# Mutating a minibinder against a Nocardia anti-sigma factor

A phenylalanine sits on one helix of this site, with small hydrophobic residues nearby and acidic side chains around the edges. The target is an anti-sigma factor from Nocardia, possibly just one domain of it. Every structure and binding outcome here comes from computation rather than experiment.

Target: MVDNTRRSPRRGGAGRGRLRSVGPVGGNGAEHDSTAEFPAGGSEDAEEGGPAYLGEFRVRVPAVVSQLAMLRAVAETVLLTADFTLDVVTDVRVALDEVATALMLAADPGRELECELRYDARGAEVRVSLVSRTEDALEDDSFGRHIVAALTDWMEASCEPYDEGLGGYPVTVRFGRQRDVDEF

Starting minibinder: QRRRSRRERLIEVFARFLERWRERHGDDDPRTRRLYAILDRAEYAGNDELYNVYLAVRRIVRR

In silico complex, binder last:
């Protein structure tokens, strides 16, 4: 079950329900291939059978703040493709930016940051990890920590003891955010 | 009982942070005045503008 998240079935694909508007309209249709329709896998399947809103994505980047633009773009693209609302995507992106910035600033040169997104019909979970020089890369009472708590449904941060093999503290921050309710 | 939106909670975080900032740095600090001006706009900002408010605050507090 490792790779069914690559696809985002944006009903695009081509489809073409368009008619040849040959007669009635003085030939003005704005777009004539009004997209042949591909039934995007059919009906109730939007929630089952490998839907675009279910998946997992993982990325590893050098732990330097210049890579934040890449992380933001990946998270935004993945979540939009998974049909999250713009409000949720923005909140998760901001939370990720705060967490990733804090962890990157706590890393020695040469470290990498790993970011994993998991998402399903209920929401998204983000996990960010790296090896930190310090035990508290995201301070308990920092502005960033409060921002993340306000924008997500939950967050957890953990720091393992100093690991001599790695030369630092393995740190993981996780947070989750539910999808918005459709009706309102 | 209505749930508060995440954006309403964010504005509250900004307001509480500004109060603690003012206690630490005082009203005479130019950054304190800038933060007040930024957050005044946040209460009237739409969703898209709220992200820009956050970025402006972050720039001040991290530098």
């Amino acid at each position: 079950m490792v790779d069914n998240t690559r696809r985002s079935p944006r009903r695009g694909g081509a489809g073409r329900g368009r008619l040849r508007s040959v007669g009635p309209v003085g030939g003005n249709g704005a777009e004539h291939d009004s997209t042949a329709e591909f039934p995007a896998g059919g009906s109730e399947d939007a929630e089952e059978g490998g839907p675009a809103y279910l998946g997992e994505f993982r990325v590893r980047v050098p732990a330097v703040v210049s890579q934040l633009a890449m992380l933001r773009a990946v998270a935004e693209t993945v979540l939009l493709t998974a049909d999250f609302t713009l409000d949720v995507v923005t909140d998760v992106r901001v939370a990720l930016d705060e967490v990733a910035t804090a962890l990157m600033l706590a890393a020695d040169p040469g470290r990498e940051l790993e970011c994993e997104l998991r998402y399903d019909a209920r929401g998204a979970e983000v996990r960010v990890s790296l090896v930190s020089r310090t035990e508290d890369a995201l301070e308990d009472d920092s502005f960033g920590r409060h921002i993340v708590a306000a924008l997500t449904d939950w967050m957890e941060a953990s720091c393992e003891p100093y690991d001599e093999g790695l030369g630092g503290y393995p740190v993981t921050v996780r947070f989750g955010r539910q999808r918005d309710v459709d009706e309102f | 009982q209505r749930r508060r939106s995440r954006r309403e909670r964010l504005i509250e975080v900004f307001a509480r942070f500004l109060e603690r900032w003012r206690e630490r740095h005082g009203d005479d600090d130019p950054r304190t005045r800038r933060l007040y001006a930024i957050l005044d706009r946040a209460e009237y900002a739409g969703n898209d503008e709220l992200y820009n408010v956050y970025l402006a605050v972050r720039r001040i507090v991290r530098r």

That phenylalanine is Phe143. Residues numbered 90 and above belong to the target, and lower numbers belong to the binder unless stated otherwise.

The binder's helix 1 runs along Phe143, His146, Ile147, Ala150 and Leu151. Helix 3 meets Phe143 too, along with Val94, Asp97 and Glu98. Each variant is built on, and compared with, the best design so far, which I call the parent.

## R20H and R58V

The binder with R20H and R58V is a weaker predicted hit than the parent. Arg20 on helix 1 forms a salt bridge with Asp141, and Arg58 on helix 3 forms one with Asp97. Histidine is shorter and mostly neutral, and valine is nonpolar, so lost charge pairing is a likely cause. The variant has no reliable pose to confirm this.

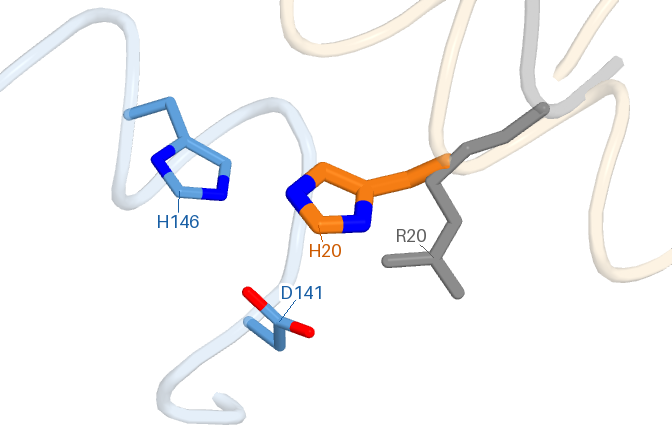
R20H near Asp141 and His146, with the old side chain gray, the new one orange and target residues blue. Dashes in these pictures mark polar contacts in a single prediction; some don't hold up in repeat predictions, and the text doesn't count them.

## F14L and Y54D

The binder bearing F14L and Y54D is predicted to underperform the parent, and its placement is uncertain. Phe14 on helix 1 rests against Phe143 and Ile147. Tyr54 on helix 3 touches both, plus Val94, and hydrogen-bonds to Glu98. Leucine offers less surface, while aspartate would bring negative charge toward Glu98. Either could hurt.

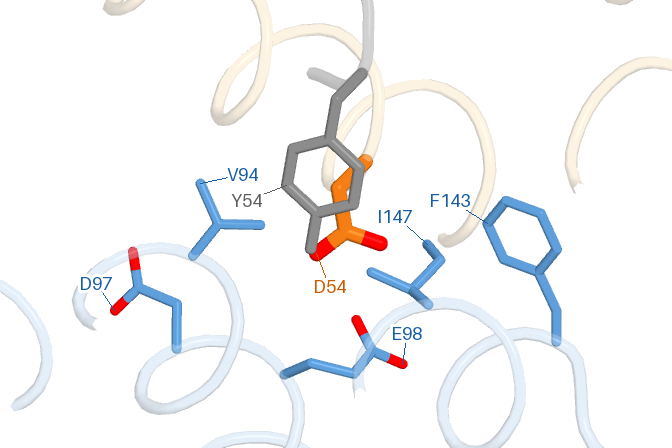
Y54D with Val94, Asp97, Glu98, Phe143 and Ile147.

## R16L and D40V

Carrying R16L and D40V, the binder is predicted to bind far better than the parent. Arg16 on helix 1 has no stable target contact, whereas Leu16 grazes His146. Position 40, on helix 2, makes no lasting contact in either form.

Elsewhere, Leu10 gains Ala150, Val13 gains Phe143 and Phe17 gains Ser142, while Phe14 loses its packing on Ile147 and Arg62 leaves Thr101. Helix 1 may be seating better, though neither mutation can take sole credit. Both carry forward.

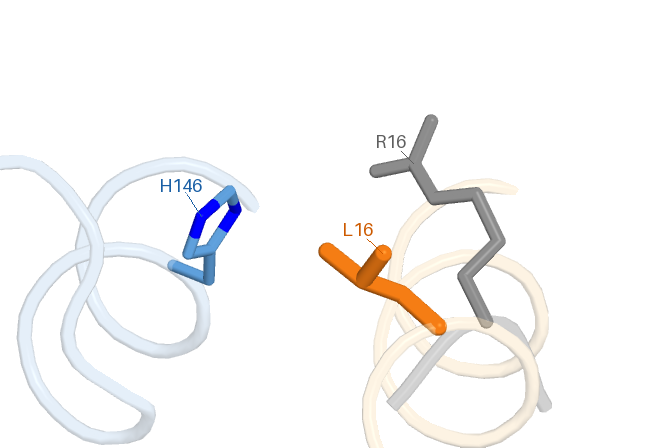
R16L beside His146.

## R9T and Y54F

The R9T/Y54F variant is expected to lose a great deal of affinity. In the parent, Arg9 on helix 1 lies against Ala150 and hydrogen-bonds to its backbone. Threonine is probably too short for that, and phenylalanine lacks the hydroxyl that Tyr54 offers Glu98. No dependable pose emerges to show what remains.

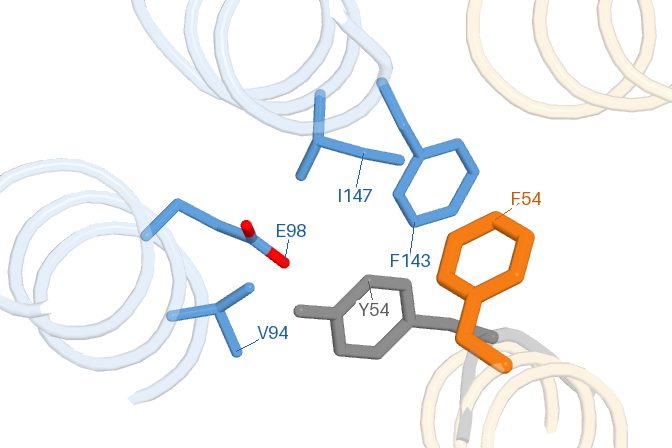
Y54F laid onto the earlier design's pose, with Val94, Glu98, Phe143 and Ile147.

## R24K and G46T

For R24K with G46T, the computed verdict is a gain. Lys24 keeps a positive charge on helix 1, and Thr46 replaces a flexible loop glycine. Neither position holds on to the target before or after, so the contacts don't explain the result. This variant becomes the parent.

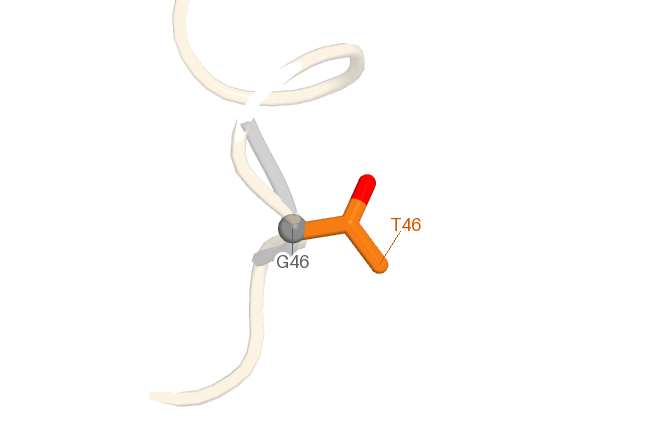
G46T, with the old binder laid onto the new pose and no target residue close enough to draw.

## R2P and R4P

What R2P and R4P produce is tighter predicted binding. Both sit in the N-terminal loop and make no persistent target contact as arginine or proline. Between them, however, Arg3 now hydrogen-bonds to the backbone of Ala149 and Thr152 and forms a salt bridge with Asp153. Proline restricts backbone motion, so the pair plausibly holds Arg3 in place. Both are kept.

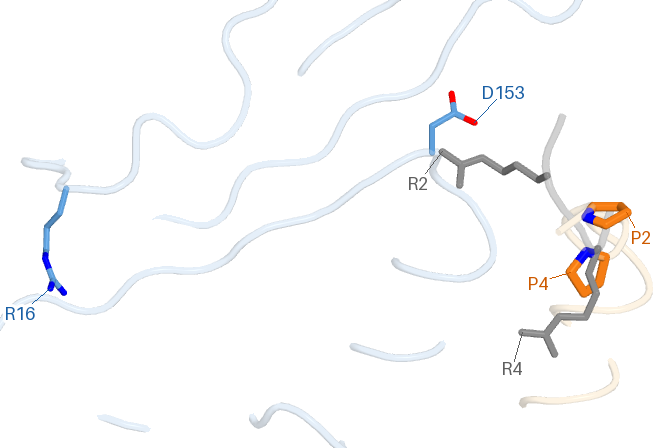
R2P and R4P with the target's Arg16 and Asp153.

## R3P and R20L

The binder with R3P and R20L is a much weaker predicted hit. Pro3 makes none of Arg3's links to Ala149, Thr152 and Asp153. Leu20 gives up Arg20's salt bridge and backbone hydrogen bond to Asp141. Neither side chain can donate a hydrogen bond, so helix 1 appears to lose a tether at each end.

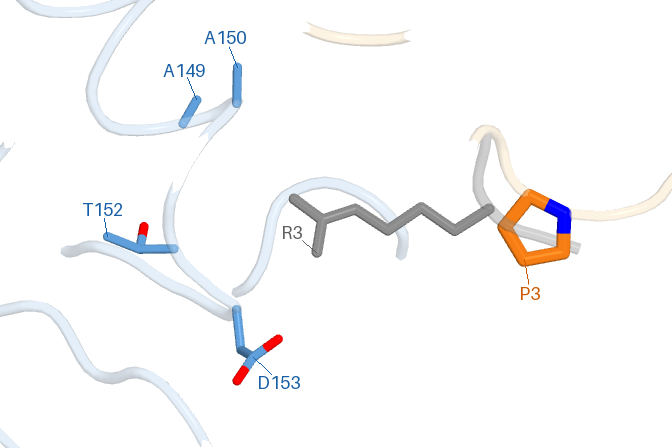
R3P with Ala149, Ala150, Thr152 and Asp153.

## V13L and R62S

The binder bearing V13L and R62S falls far below the parent in the prediction. Val13 on helix 1 contacts Phe143, His146 and Ile147, but leucine keeps only the latter two. On helix 3, Ser62 drops Arg62's salt bridge to Glu98.

Arg58 picks up Glu98 and Tyr51 meets Thr90, but Leu16 loses His146, Phe17 loses Ser142 and Arg3 loses Ala149. The larger leucine may be nudging helix 1 out of position.

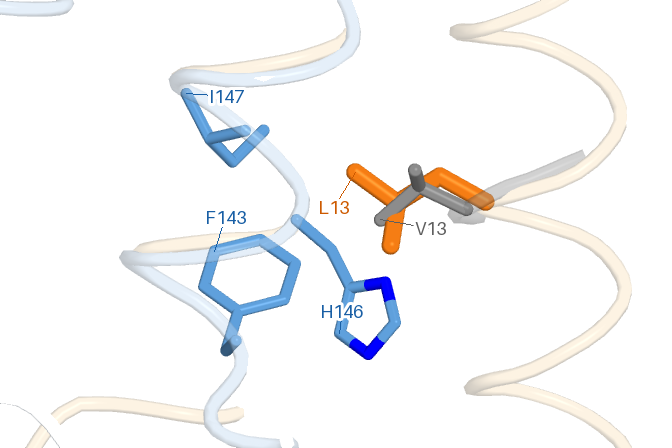
V13L with Phe143, His146 and Ile147, the old binder laid onto the new pose.

## R9F and V13H

Carrying R9F and V13H, the binder is expected to bind far worse, and the model cannot place it with confidence. Phenylalanine cannot reproduce Arg9's side-chain hydrogen bond to the Ala150 backbone. Histidine would put a larger, polar ring where Val13 nestles against Phe143, His146 and Ile147, probably a poor fit.

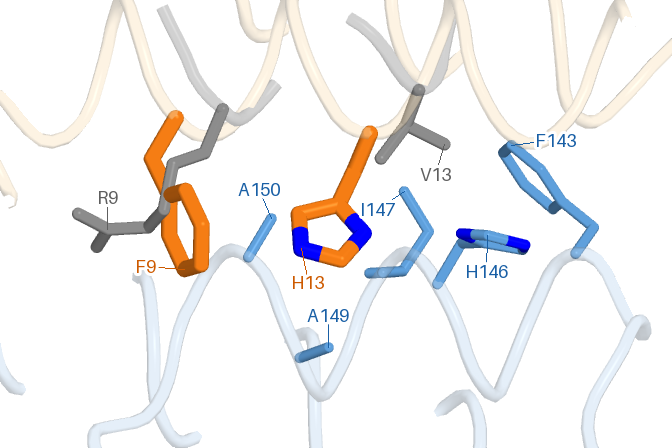
V13H and R9F with Phe143, His146, Ile147, Ala149 and Ala150.

## F14Q and F17W

The F14Q/F17W variant is predicted to lose much of its affinity. Phe14 only brushes Ile147 in the parent, and Gln14 touches Phe143 instead. Trp17, also on helix 1, keeps Phe17's contacts with Ser142 and Phe143 but loses His146. Arg3 also lets go of Ala149, and Leu10 of Ala150, although Arg6 moves away from the like charge of Arg177. Added bulk at 17 or polarity at 14 could be unsettling the helix.

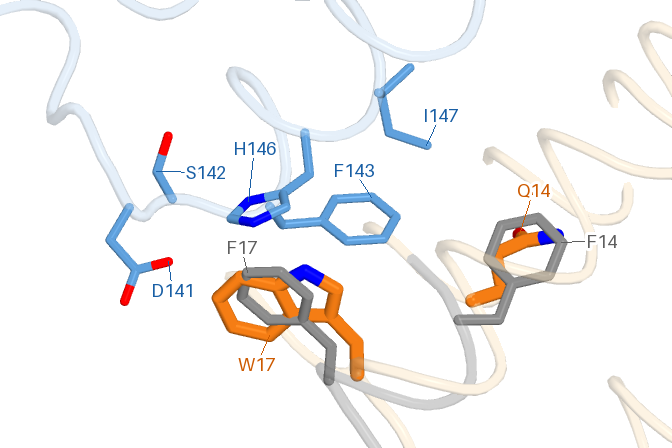
F17W and F14Q with Asp141, Ser142, Phe143, His146 and Ile147.

## V13P and F14Q

The computed verdict on V13P with F14Q is a large loss, with no trustworthy pose. Proline lacks the backbone NH a helix needs, so it may distort helix 1 just where Val13 meets Phe143, His146 and Ile147. Glutamine again replaces the ring near Ile147 and may share the blame.

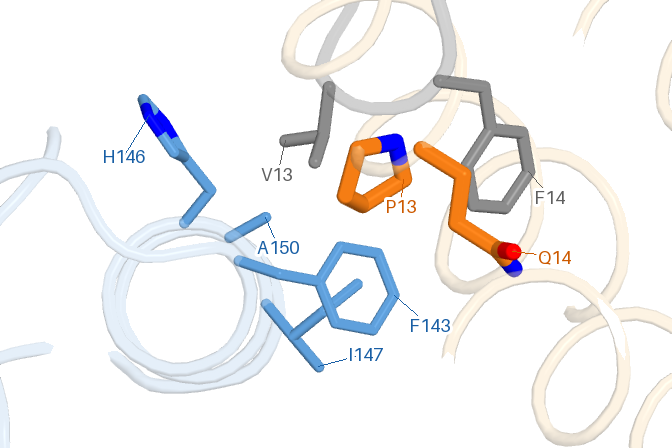
V13P and F14Q with Phe143, His146, Ile147 and Ala150.

## R3Q and R58Y

What R3Q and R58Y produce is far weaker predicted binding. In the parent, Arg3 pairs with Asp153, while Arg58 pairs with Asp97 and leans on Phe143. Glutamine and tyrosine can hydrogen-bond, but neither supplies a positive charge. That is a plausible cause, although the variant's pose is too uncertain to inspect.

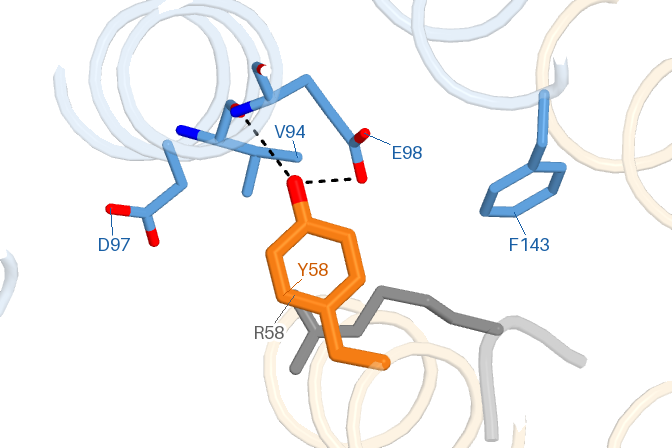
R58Y with Val94, Asp97, Glu98 and Phe143.

## F17H and R20G

The binder with F17H and R20G is a weaker hit than the parent in the model. His17 keeps Ser142 and Phe143 and trades packing on His146 for a hydrogen bond. Gly20 abandons Asp141 and is also a poor helix former. New salt bridges, from Arg62 to Asp141 and Arg58 to Glu98, may soften the loss.

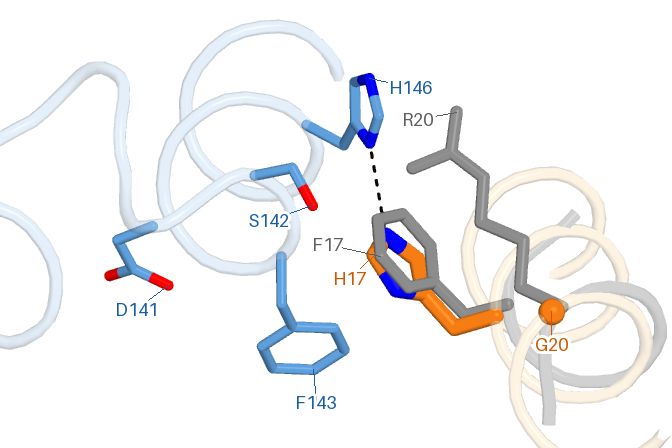
F17H and R20G with Asp141, Ser142, Phe143 and His146.

## R9K and R20K

The binder bearing R9K and R20K is predicted to underperform the parent. Lys9 still rests on Ala150 and Lys20 still pairs with Asp141, but both backbone hydrogen bonds disappear. Arg3 also loses Ala149, Thr152 and Asp153, while Arg6 reaches Asp153, Arg177 and the Leu151 backbone. Since charge is preserved, arginine's reach and hydrogen-bonding geometry seem to matter at one or both positions.

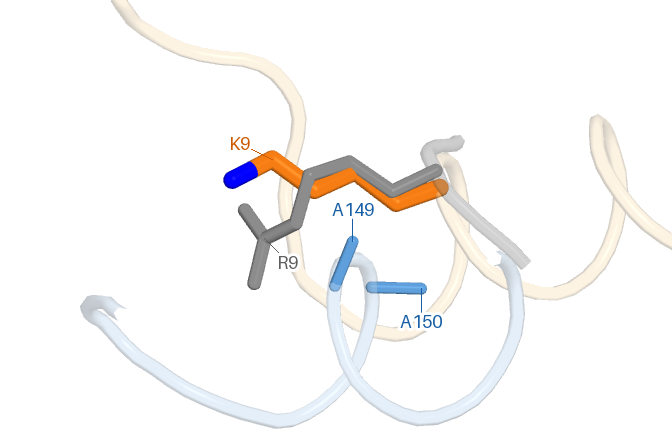
R9K with Ala149 and Ala150.

## R9E and F17M

Carrying R9E and F17M, the binder is predicted to bind far worse and finds no convincing pose. Glutamate cannot donate Arg9's hydrogen bond to Ala150, and its charge probably suits this acidic site poorly. Methionine stays hydrophobic but lacks the flat ring that Phe17 sets against Ser142, Phe143 and His146.

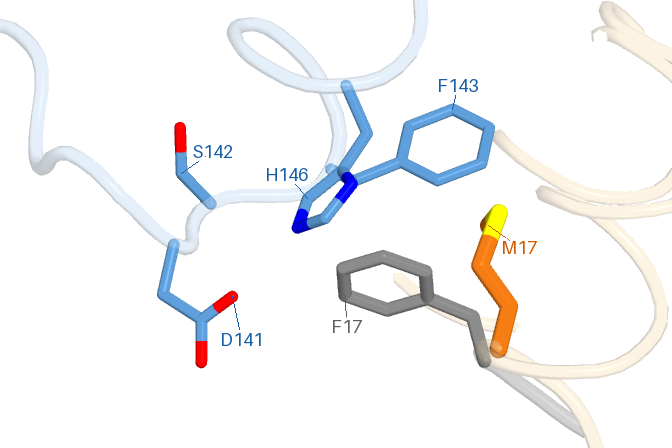
F17M laid onto the earlier design's pose, with Asp141, Ser142, Phe143 and His146.

## R6E and L10I

The R6E/L10I variant is expected to lose affinity heavily, and its position on the target is unresolved. Arg6 on helix 1 touches Leu151 and pairs with Asp91, despite lying near Arg177. Glutamate might suit Arg177 but would likely repel Asp91. Isoleucine branches closer to the backbone and may disturb Leu10's fit against Ala150 and Leu151.

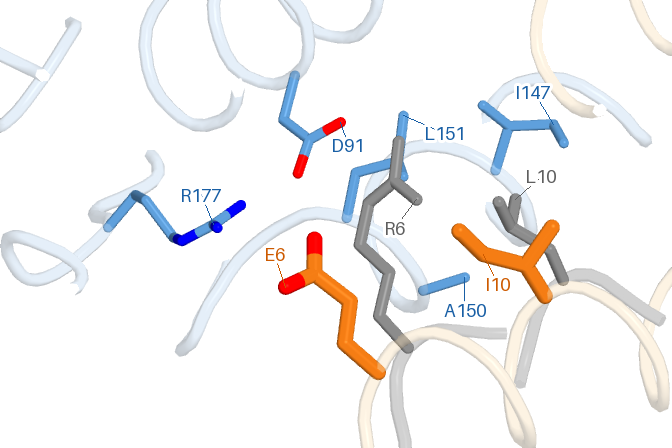
R6E and L10I laid onto the earlier design's pose, with Asp91, Ile147, Ala150, Leu151 and Arg177.

## What the target wants from a binder

The best design combines R2P, R4P, R16L, R24K, D40V and G46T. It is predicted to bind far better than the start, with a confidently modelled interface.

Final minibinder: QPRPSRRERLIEVFALFLERWREKHGDDDPRTRRLYAILVRAEYATNDELYNVYLAVRRIVRR

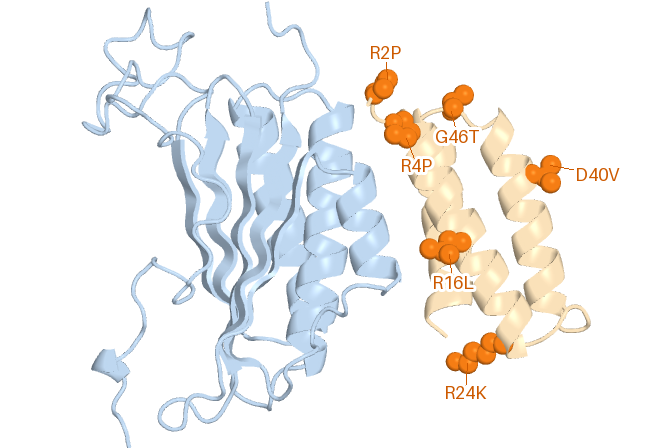
The final complex, with the target pale blue, the binder pale orange and side chains that differ from the start as orange spheres.

The predictions favor a hydrophobic center built around Phe143. Helix 1 supplies a compact Val13 and an aromatic Phe17, flanked by Leu10 on Ala150 and Leu151 and by Leu16 on His146. Helix 3 adds Val57, Arg58 and Val61 on Phe143, Tyr51 on Val94 and Arg93, and Tyr54, which both packs against the center and hydrogen-bonds to Glu98.

Around that center, they favor arginines: Arg3 for Asp153, Arg6 for Asp91, Arg20 for Asp141, Arg58 for Asp97 and Arg62 for Glu98. Arg3, Arg9 and Arg20 also bond to the target's backbone, and Arg3 appears to benefit from flanking prolines.

Mutations come in pairs throughout, so single-position preferences remain inferences. Still, the predictions argue against replacing these arginines, even with lysine at 9 and 20, and against acids at 6, 9 or 54. They also disfavor bulk or proline at 13 and swapping out Phe14, Phe17 or Tyr54. Every predicted gain comes from mutating positions with no stable target contact while leaving the contacting side chains intact.